# Fitting a nanobody to the loops of a Hoeflea acyl dehydratase

A site built mostly of loops poses a mixed chemical problem. Exposed backbone groups need hydrogen-bond partners, nonpolar side chains need cover, and charges sit close to both. An acyl dehydratase from Hoeflea offered such a surface to a 117-residue nanobody.

Target sequence: MKIELSATWTPSQQEFDLFARISGDDNPIHVDPDFSARTAFGRTVSHGMLIYTKLWGLLIASHPEIRQMGQTMMFPNPCYTGEPVELTVSGECPGTLSVRAARTADGAELLVGETEVA

Starting nanobody: QVQLQESGGGLVQPGGSLRLSCAASGFTSRISEMRWYRQAPGEEREFVAFIYNRNGSTNYADSVKGRFTISRDNGKNTLYLQMNSLKPEDTAVYFCVAVYGMYSASWGQGTQVTVSS

Predicted complex (target, then binder):
Amino acid sequence: MKIELSATWTPSQQEFDLFARISGDDNPIHVDPDFSARTAFGRTVSHGMLIYTKLWGLLIASHPEIRQMGQTMMFPNPCYTGEPVELTVSGECPGTLSVRAARTADGAELLVGETEVA
Amino acid sequence: QVQLQESGGGLVQPGGSLRLSCAASGFTSRISEMRWYRQAPGEEREFVAFIYNRNGSTNYADSVKGRFTISRDNGKNTLYLQMNSLKPEDTAVYFCVAVYGMYSASWGQGTQVTVSS
């Protein structure tokens, strides 16, 4: 079965705050705008796993029976609120899916990875 | 790691112009965006401008829009800030920043800009 899915996601601070509560990772860089304003980023940044959660959600919404067998991913660039992100999932099931998140403003990759599925 | 060195600060009269430079070295191929911040005495650092390295798109703080221009050279290792129509409230130490990973960024040491009559 070939899979080819895409969507645009505009991250929000509410999503960062919710993910922090659910995951238990409430590092100020994700949830505290005043703290983050003093960092080199100047603003809050997403958890890496929130980005993956959006990609997995895109897949499961269309294919709820798919099982994840393994995954690899990396997070080359920060994900900021208000900056739209293109999410893509493509490949074969059973097999390997490529997962990718990129900022639409400059094309910078926010997540690049592979998910093994059955 | 990325190292940054600013230059071009100085004393200038109100209404004058100044051009700041920031030279980057180290893992410069990983740099995805660069920024200028400033800090006046007794105040917190504030954002001035950023540029995305891949396509050159920019954003500015409201207080500097139309007066300041951020840019990069073709070699992508030097960031500039052209500052026009300078005001006394632009007096600050100006810092360069490079972002080169999801949680990886470097600050420069800063260069002083003083706008005084």
């Amino acid at each position: 079965m070939k899979i080819e899915l895409s969507a645009t996601w505009t991250p929000s601070q509410q999503e960062f705050d919710l993910f922090a509560r659910i995951s238990g990772d409430d590092n100020p860089i994700h949830v505290d705008p005043d703290f983050s304003a003093r960092t080199a980023f100047g603003r809050t940044v997403s958890h890496g796993m929130l980005i993956y959660t959006k990609l997995w959600g895109l897949l499961i919404a269309s294919h709820p029976e798919i099982r994840q067998m393994g995954q690899t991913m990396m997070f080359p660039n920060p994900c900021y609120t208000g900056e739209p992100v293109e999410l893509t999932v493509s490949g074969e099931c059973p097999g390997t899916l490529s997962v990718r998140a990129a900022r639409t403003a400059d094309g910078a990759e926010l997540l690049v990875g592979e998910t093994e599925v059955a | 790691q990325v190292q940054l060195q600013e230059s071009g600060g100085g004393l200038v009269q109100p209404g004058g112009s100044l051009r700041l430079s920031c030279a980057a070295s180290g893992f410069t191929s990983r740099i995805s965006e660069m920024r200028w911040y400033r800090q006046a005495p007794g105040e917190e650092r504030e954002f001035v401008a950023f540029i995305y390295n891949r396509n050159g798109s920019t954003n500015y703080a409201d207080s500097v829009k139309g007066r300041f221009t951020i840019s990069r050279d073709n070699g992508k290792n030097t960031l500039y800030l052209q500052m026009n129509s300078l005001k006394p409230e632009d007096t600050a130490v100006y810092f360069c920043v490079a972002v080169y990973g999801m949680y990886s960024a470097s600050w420069g040491q800063g260069t002083q800009v003083t706008v005084s009559s």

All structures and outcomes here were computed, and no affinity was measured. Numbering runs sequentially along each chain rather than by an antibody scheme. Each candidate was made by mutating the working design, the best nanobody so far, and was compared with it.

## Gly101→Phe

Gly101, in CDR3, grazed the target's Phe41 and its Pro76–Pro78 loop. Phenylalanine here was predicted to be severely damaging, and the starting design was retained. No reliable binding pose emerged, perhaps because there was no room for a ring.

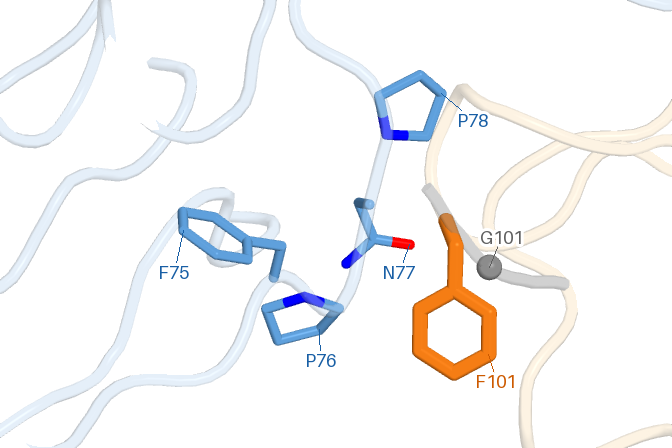
Gly101→Phe overlaid on the earlier pose near target Phe75 to Pro78, with the old side chain gray, the new one orange and target residues blue. Throughout, dashed lines are the polar contacts of just the one model drawn; a bond that most other predictions lack is treated as absent in the text.

## Ser32→Gly

Ser32, in CDR1, hydrogen-bonded to the target's Asn77. With glycine, predicted affinity was higher, and this became the working design. Gly32 only brushed Asn77, while the binder's Met102 gave up its own contact with that residue and gained a backbone-to-backbone hydrogen bond with target Phe75. Removing the side chain may have let the loops settle more closely.

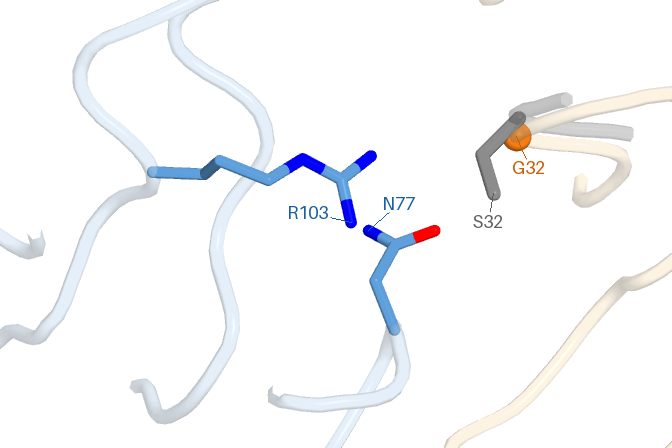
Ser32→Gly beside target Asn77 and Arg103.

## Ser57→Leu

Ser57, in CDR2, had no lasting contact with the target. Leucine was expected to enhance affinity and was carried forward. It lightly touched target Ala105, and the binder's Trp107 rested against target Thr39. A little nonpolar cover at the rim may have helped, though such modest changes explain little.

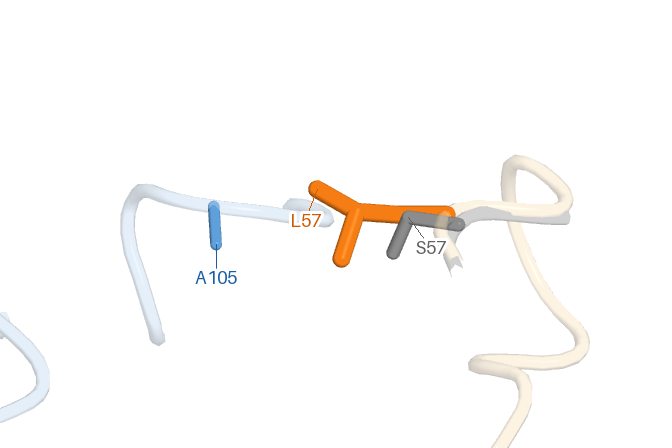
Ser57→Leu near target Ala105.

## Arg30→Ser

Arg30, in CDR1, also made no steady target contact. The mutation was predicted to be tolerated, with no clear gain, so arginine stayed. Serine did not engage the target either, and the binder's Trp107 lost its contact with target Thr39 at no evident cost.

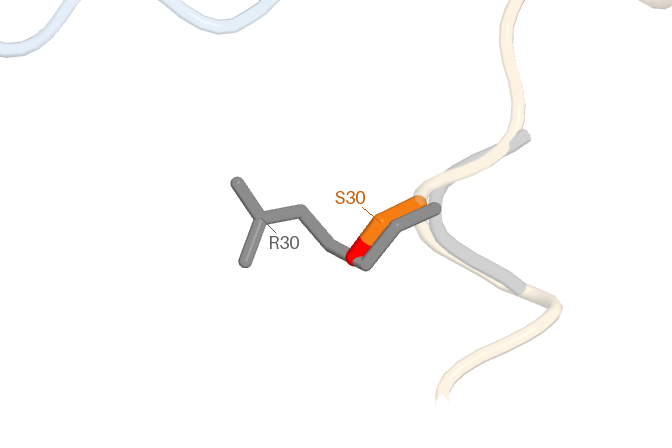
Arg30→Ser, with no target residue close enough to draw.

## Tyr52→Leu and Asn55→His

In CDR2, Tyr52 hydrogen-bonded to target Glu83 and lay against target Arg103 and Asp106. Asn55 also touched Asp106 and bonded to the backbone of target Ala105. Predicted affinity was far lower for the double mutant, which was dropped. It could not be placed with confidence. Leucine cannot replace tyrosine's hydrogen bond, but either mutation could have been responsible.

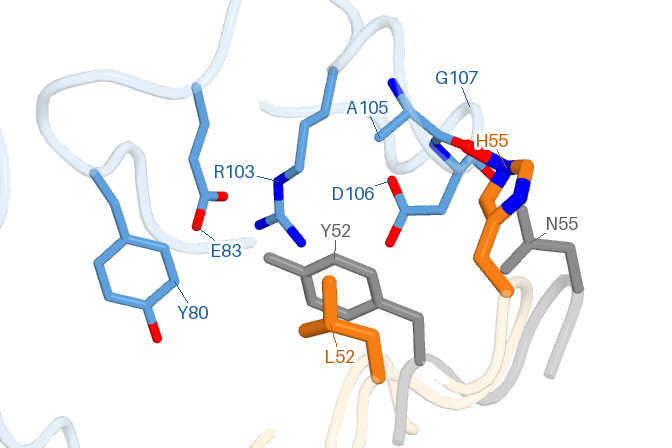
Tyr52→Leu and Asn55→His near target Glu83, Arg103, Ala105 and Asp106.

## Tyr52→Trp and Arg54→Asn

This candidate changed Tyr52 together with Arg54, which bonded to the backbone of target Asp106 and leaned on Asp106 and Gly107. The pair was predicted to weaken binding and was not kept. Trp52 met the target's Tyr80, Arg103 and Asp106 but made no bond to Glu83. Asn54 kept the backbone bond but lost Gly107. Either loss might have outweighed the added aromatic contact.

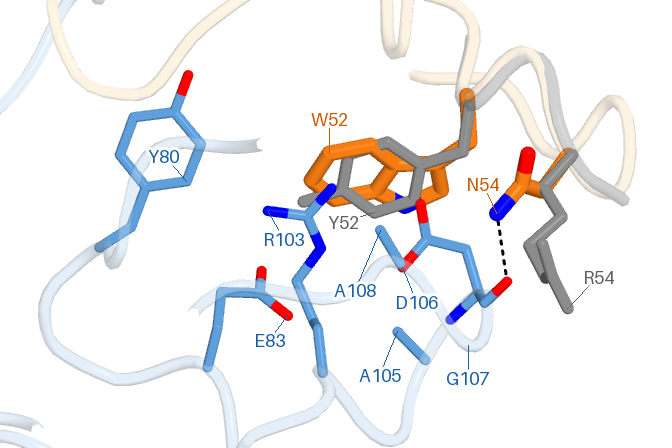
Tyr52→Trp and Arg54→Asn among target Tyr80, Glu83, Arg103, Asp106 and Gly107.

## Tyr103→Arg

The binder's Tyr103, in CDR3, nestled against target His30 and Val45 and hydrogen-bonded to the backbone of target Ser46 and Gly48. Arginine was expected to reduce affinity sharply, so tyrosine remained. The model found no dependable pose. A flexible, charged chain was probably a poor substitute for a ring that combined packing with a well-placed hydroxyl.

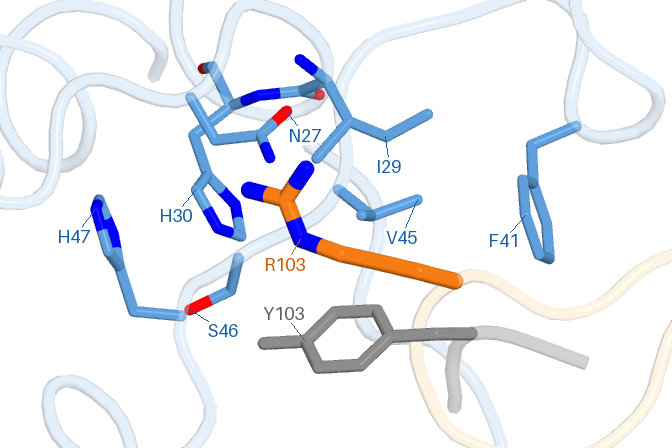
Tyr103→Arg overlaid on the earlier pose near target His30, Val45 and Ser46.

## Met34→Ser and Val99→Ile

Met34, in CDR1, had no persistent target contact, whereas Val99, in CDR3, sat against the target's Phe41 and Pro78. Together the mutations were predicted to be advantageous, and both entered the working design. Ile99 kept the same partners and Ser34 found none, while the binder's Ala105 and Trp107 lost contact with target Phe41 and Thr39, respectively. Isoleucine may have filled the nonpolar patch better, but an indirect effect of Ser34 could not be excluded.

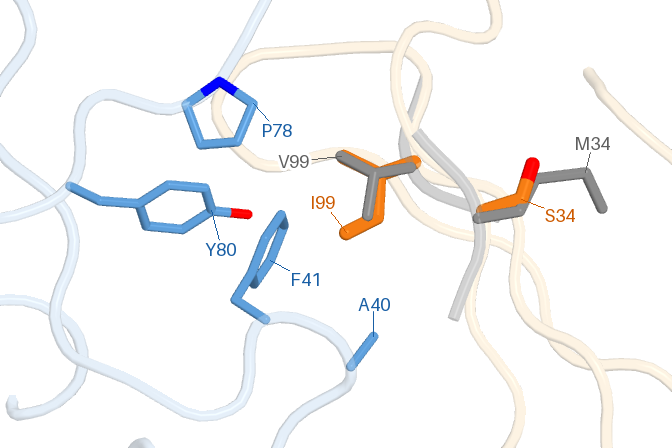
Met34→Ser and Val99→Ile with target Ala40, Phe41, Pro78 and Tyr80.

## Arg35→Leu and Tyr103→Thr

The binder's Arg35 hydrogen-bonded to the backbone of target Phe41, and its Tyr103 still engaged target His30, Val45, Ser46 and Gly48. Replacing both was predicted to weaken binding greatly, and neither change survived. No credible complex resulted. Leucine has no side-chain donor and threonine lacks tyrosine's reach, so either could have removed an anchor.

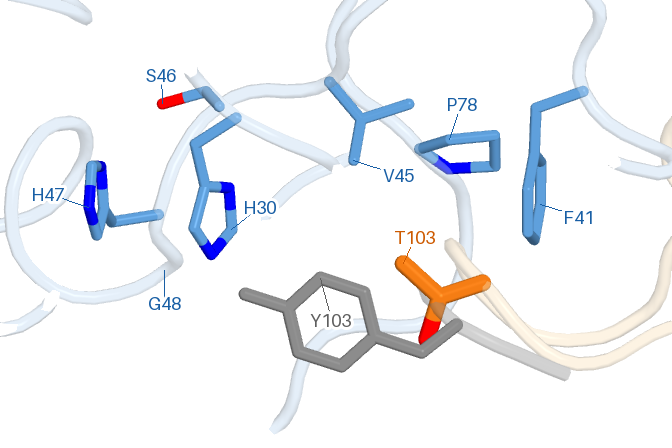
Tyr103→Thr overlaid on the earlier pose near target His30, Val45, Ser46 and Gly48.

## Glu33→Tyr

Glu33, in CDR1, lay against target Tyr80 and hydrogen-bonded to it. Tyrosine gave a much lower predicted affinity and was rejected. The binding mode became uncertain, possibly because a bulky, neutral ring could not stand in for a carboxylate near the target's Tyr80 and Arg103.

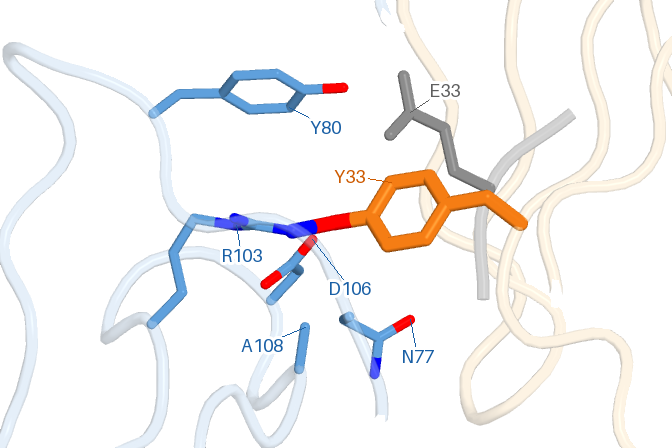
Glu33→Tyr near target Asn77, Tyr80 and Arg103.

## Gly32→Asp and Arg54→Phe

Gly32 skimmed target Asn77, while Arg54 bonded to the backbone of target Asp106 and covered target Gly107 and Ala108. This combination was predicted to be highly damaging and was set aside. Asp32 pressed against Asn77 and formed a salt bridge with target Arg103, but also came close to the like-charged Asp106. Phe54 touched Asp106 without the hydrogen bond, and several other contacts disappeared. Repulsion, the loss of arginine, or both probably outweighed the salt bridge.

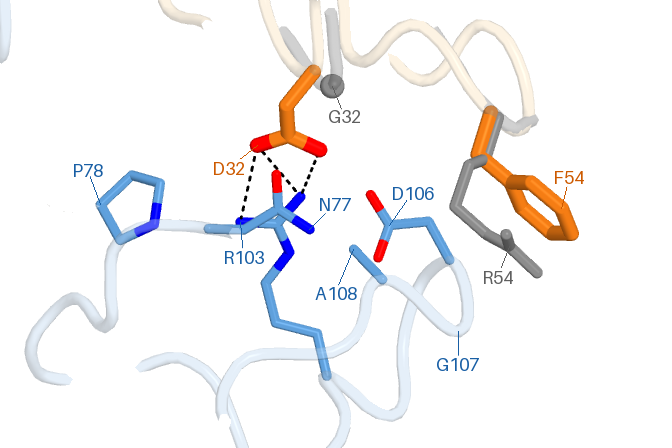
Gly32→Asp and Arg54→Phe near target Asn77, Arg103, Asp106 and Gly107.

## Ile99→Tyr

Ile99 rested on the target's Phe41 and Pro78. Mutation to tyrosine was expected to reduce affinity drastically, and isoleucine stayed. No convincing pose was found, suggesting that a space suited to valine or isoleucine could not take a large ring with a polar tip.

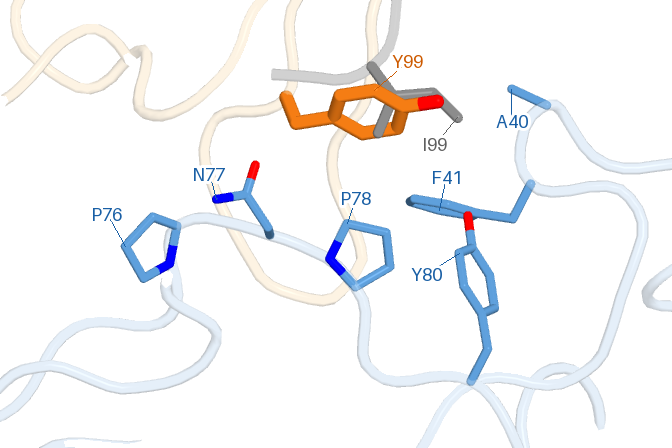
Ile99→Tyr beside target Phe41, Pro78 and Tyr80.

## Tyr52→Asn

Tyr52, still bonded to target Glu83 and lying across target Arg103 and Asp106, was now changed alone. Predicted affinity was lower, leaving the working design unchanged. Asn52 bonded to Asp106 instead, and the binder's Arg54 and Asn55 lost their hydrogen bonds to the target backbone. New polar contacts, including a salt bridge from binder Glu33 to target Arg103, did not compensate. Tyrosine probably helped position CDR2 as well as reaching Glu83.

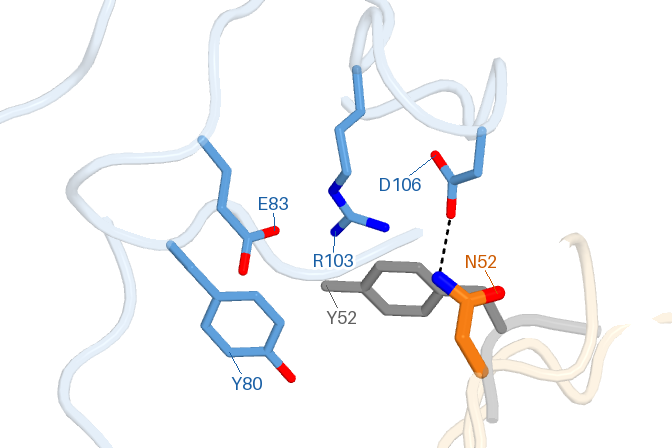
Tyr52→Asn near target Glu83, Arg103 and Asp106.

## Asn55→Val

Asn55 bonded to the backbone of target Ala105 and touched target Asp106. Valine left predicted affinity about the same and was not adopted. It kept the Asp106 contact without the hydrogen bond, which suggested that this bond contributed little on balance.

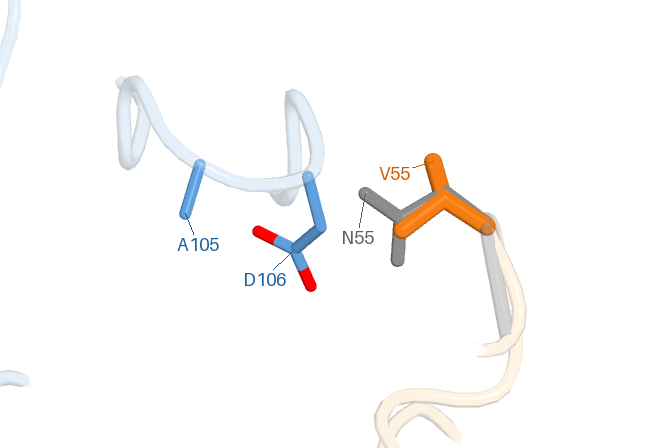
Asn55→Val beside target Ala105 and Asp106.

## Arg35→Tyr and Asn55→Val

Arg35 and Asn55 bonded to the target backbone at Phe41 and Ala105, respectively. Changing both was predicted to weaken binding severely, and the candidate was discarded. It had no trustworthy pose. Since Val55 alone had been tolerated, Tyr35 was the likely cause, perhaps because a rigid ring could not reproduce arginine's approach to the backbone.

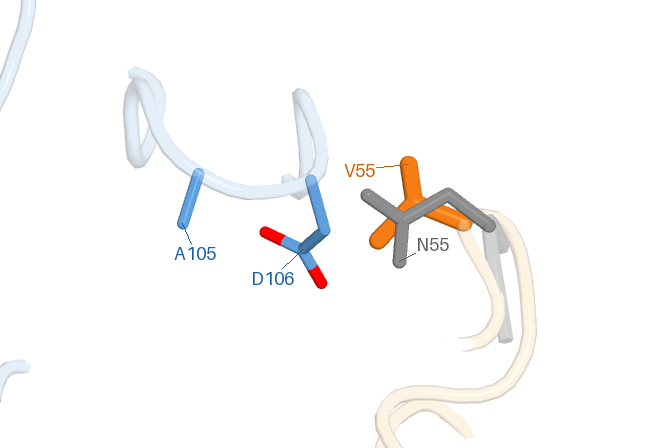
Asn55→Val overlaid on the earlier pose beside target Ala105 and Asp106.

## Ser104→Gly

Ser104, in CDR3, made only glancing contact with target Phe41. Glycine was expected to reduce affinity, so serine was kept. The faint contact persisted, but the neighboring binder Tyr103 lost its bond to the backbone of target Gly48. Extra flexibility may have loosened the tyrosine's placement.

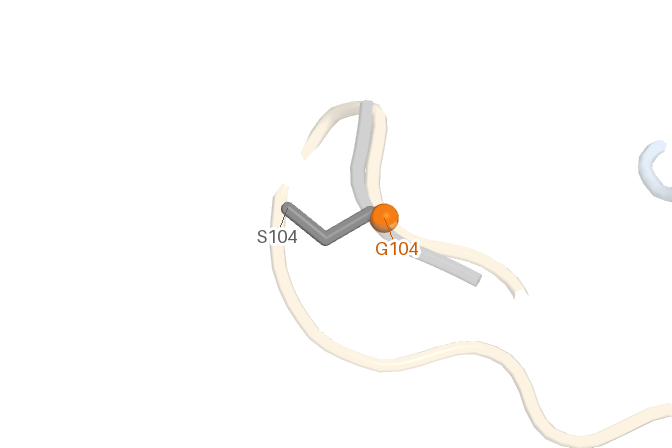
Ser104→Gly, with no target residue near enough to draw.

## Glu33→Val and Met102→Ile

Glu33 engaged target Tyr80, while Met102, in CDR3, lay against target Gly48 and Phe75 and shared a backbone hydrogen bond with Phe75. The pair was predicted to be very damaging and was not retained. The complex could not be modelled confidently. Losing the carboxylate or introducing a branched side chain at 102 could each have been responsible.

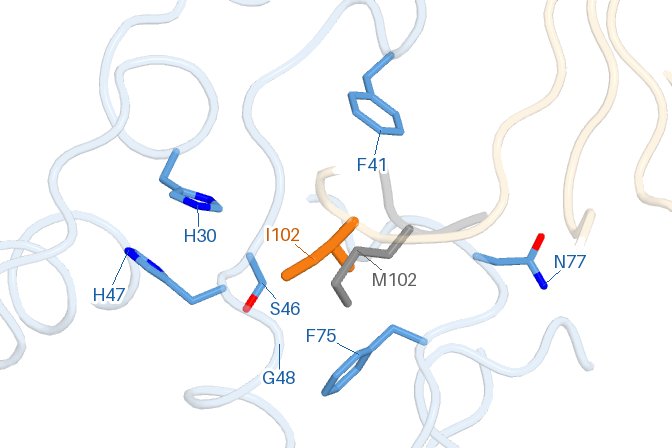
Met102→Ile near target Gly48, Phe75 and Asn77.

## The resulting design

The best design carried Ser32→Gly, Met34→Ser, Ser57→Leu and Val99→Ile. Its predicted affinity was far higher than that of the starting nanobody, and its interface was modelled with confidence.

Final sequence: QVQLQESGGGLVQPGGSLRLSCAASGFTSRIGESRWYRQAPGEEREFVAFIYNRNGLTNYADSVKGRFTISRDNGKNTLYLQMNSLKPEDTAVYFCVAIYGMYSASWGQGTQVTVSS

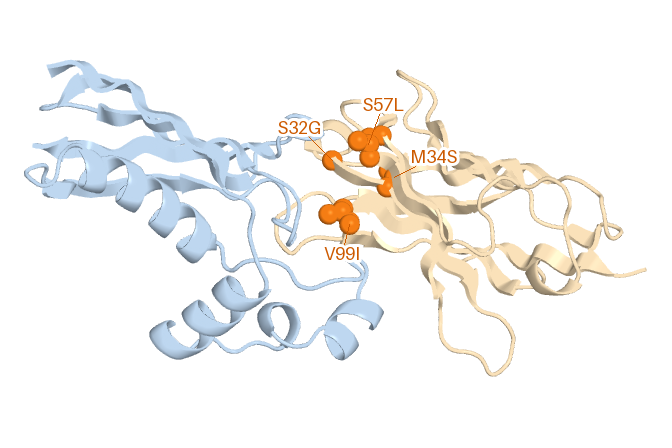
The final complex, with the target pale blue, the binder pale orange and side chains that differ from the start as orange spheres.

## What this target wants

In CDR3, the predictions favored a medium-sized aliphatic residue at 99 against target Phe41 and Pro78, and tyrosine at 103 to combine packing with bonds to the target backbone. Glycine at 101 and serine at 104 fared better than their replacements. Met102 lay against target Phe75 in the best design, but was never changed alone.

Elsewhere on the binder, they favored Glu33 facing target Tyr80, Arg35 reaching the backbone of target Phe41, and Tyr52 spanning target Glu83, Arg103 and Asp106. Arg54 seemed worth keeping beside target Asp106, although it was only tested in pairs. Framework residues Tyr37, Arg45 and Trp107 met the target's Arg38–Ala40 stretch and went untested. Glycine was preferred at 32 and leucine at 57, while 30 and 55 each tolerated a substitution.

The predictions argued against new aromatic rings at binder positions 33, 99 and 101, and probably 35, and against replacing either interface tyrosine at 52 or 103. An acid near target Asp106 also looked risky. Overall they favored modest adjustments around the existing anchors, since a new salt bridge or a larger ring did not by itself ensure higher predicted affinity.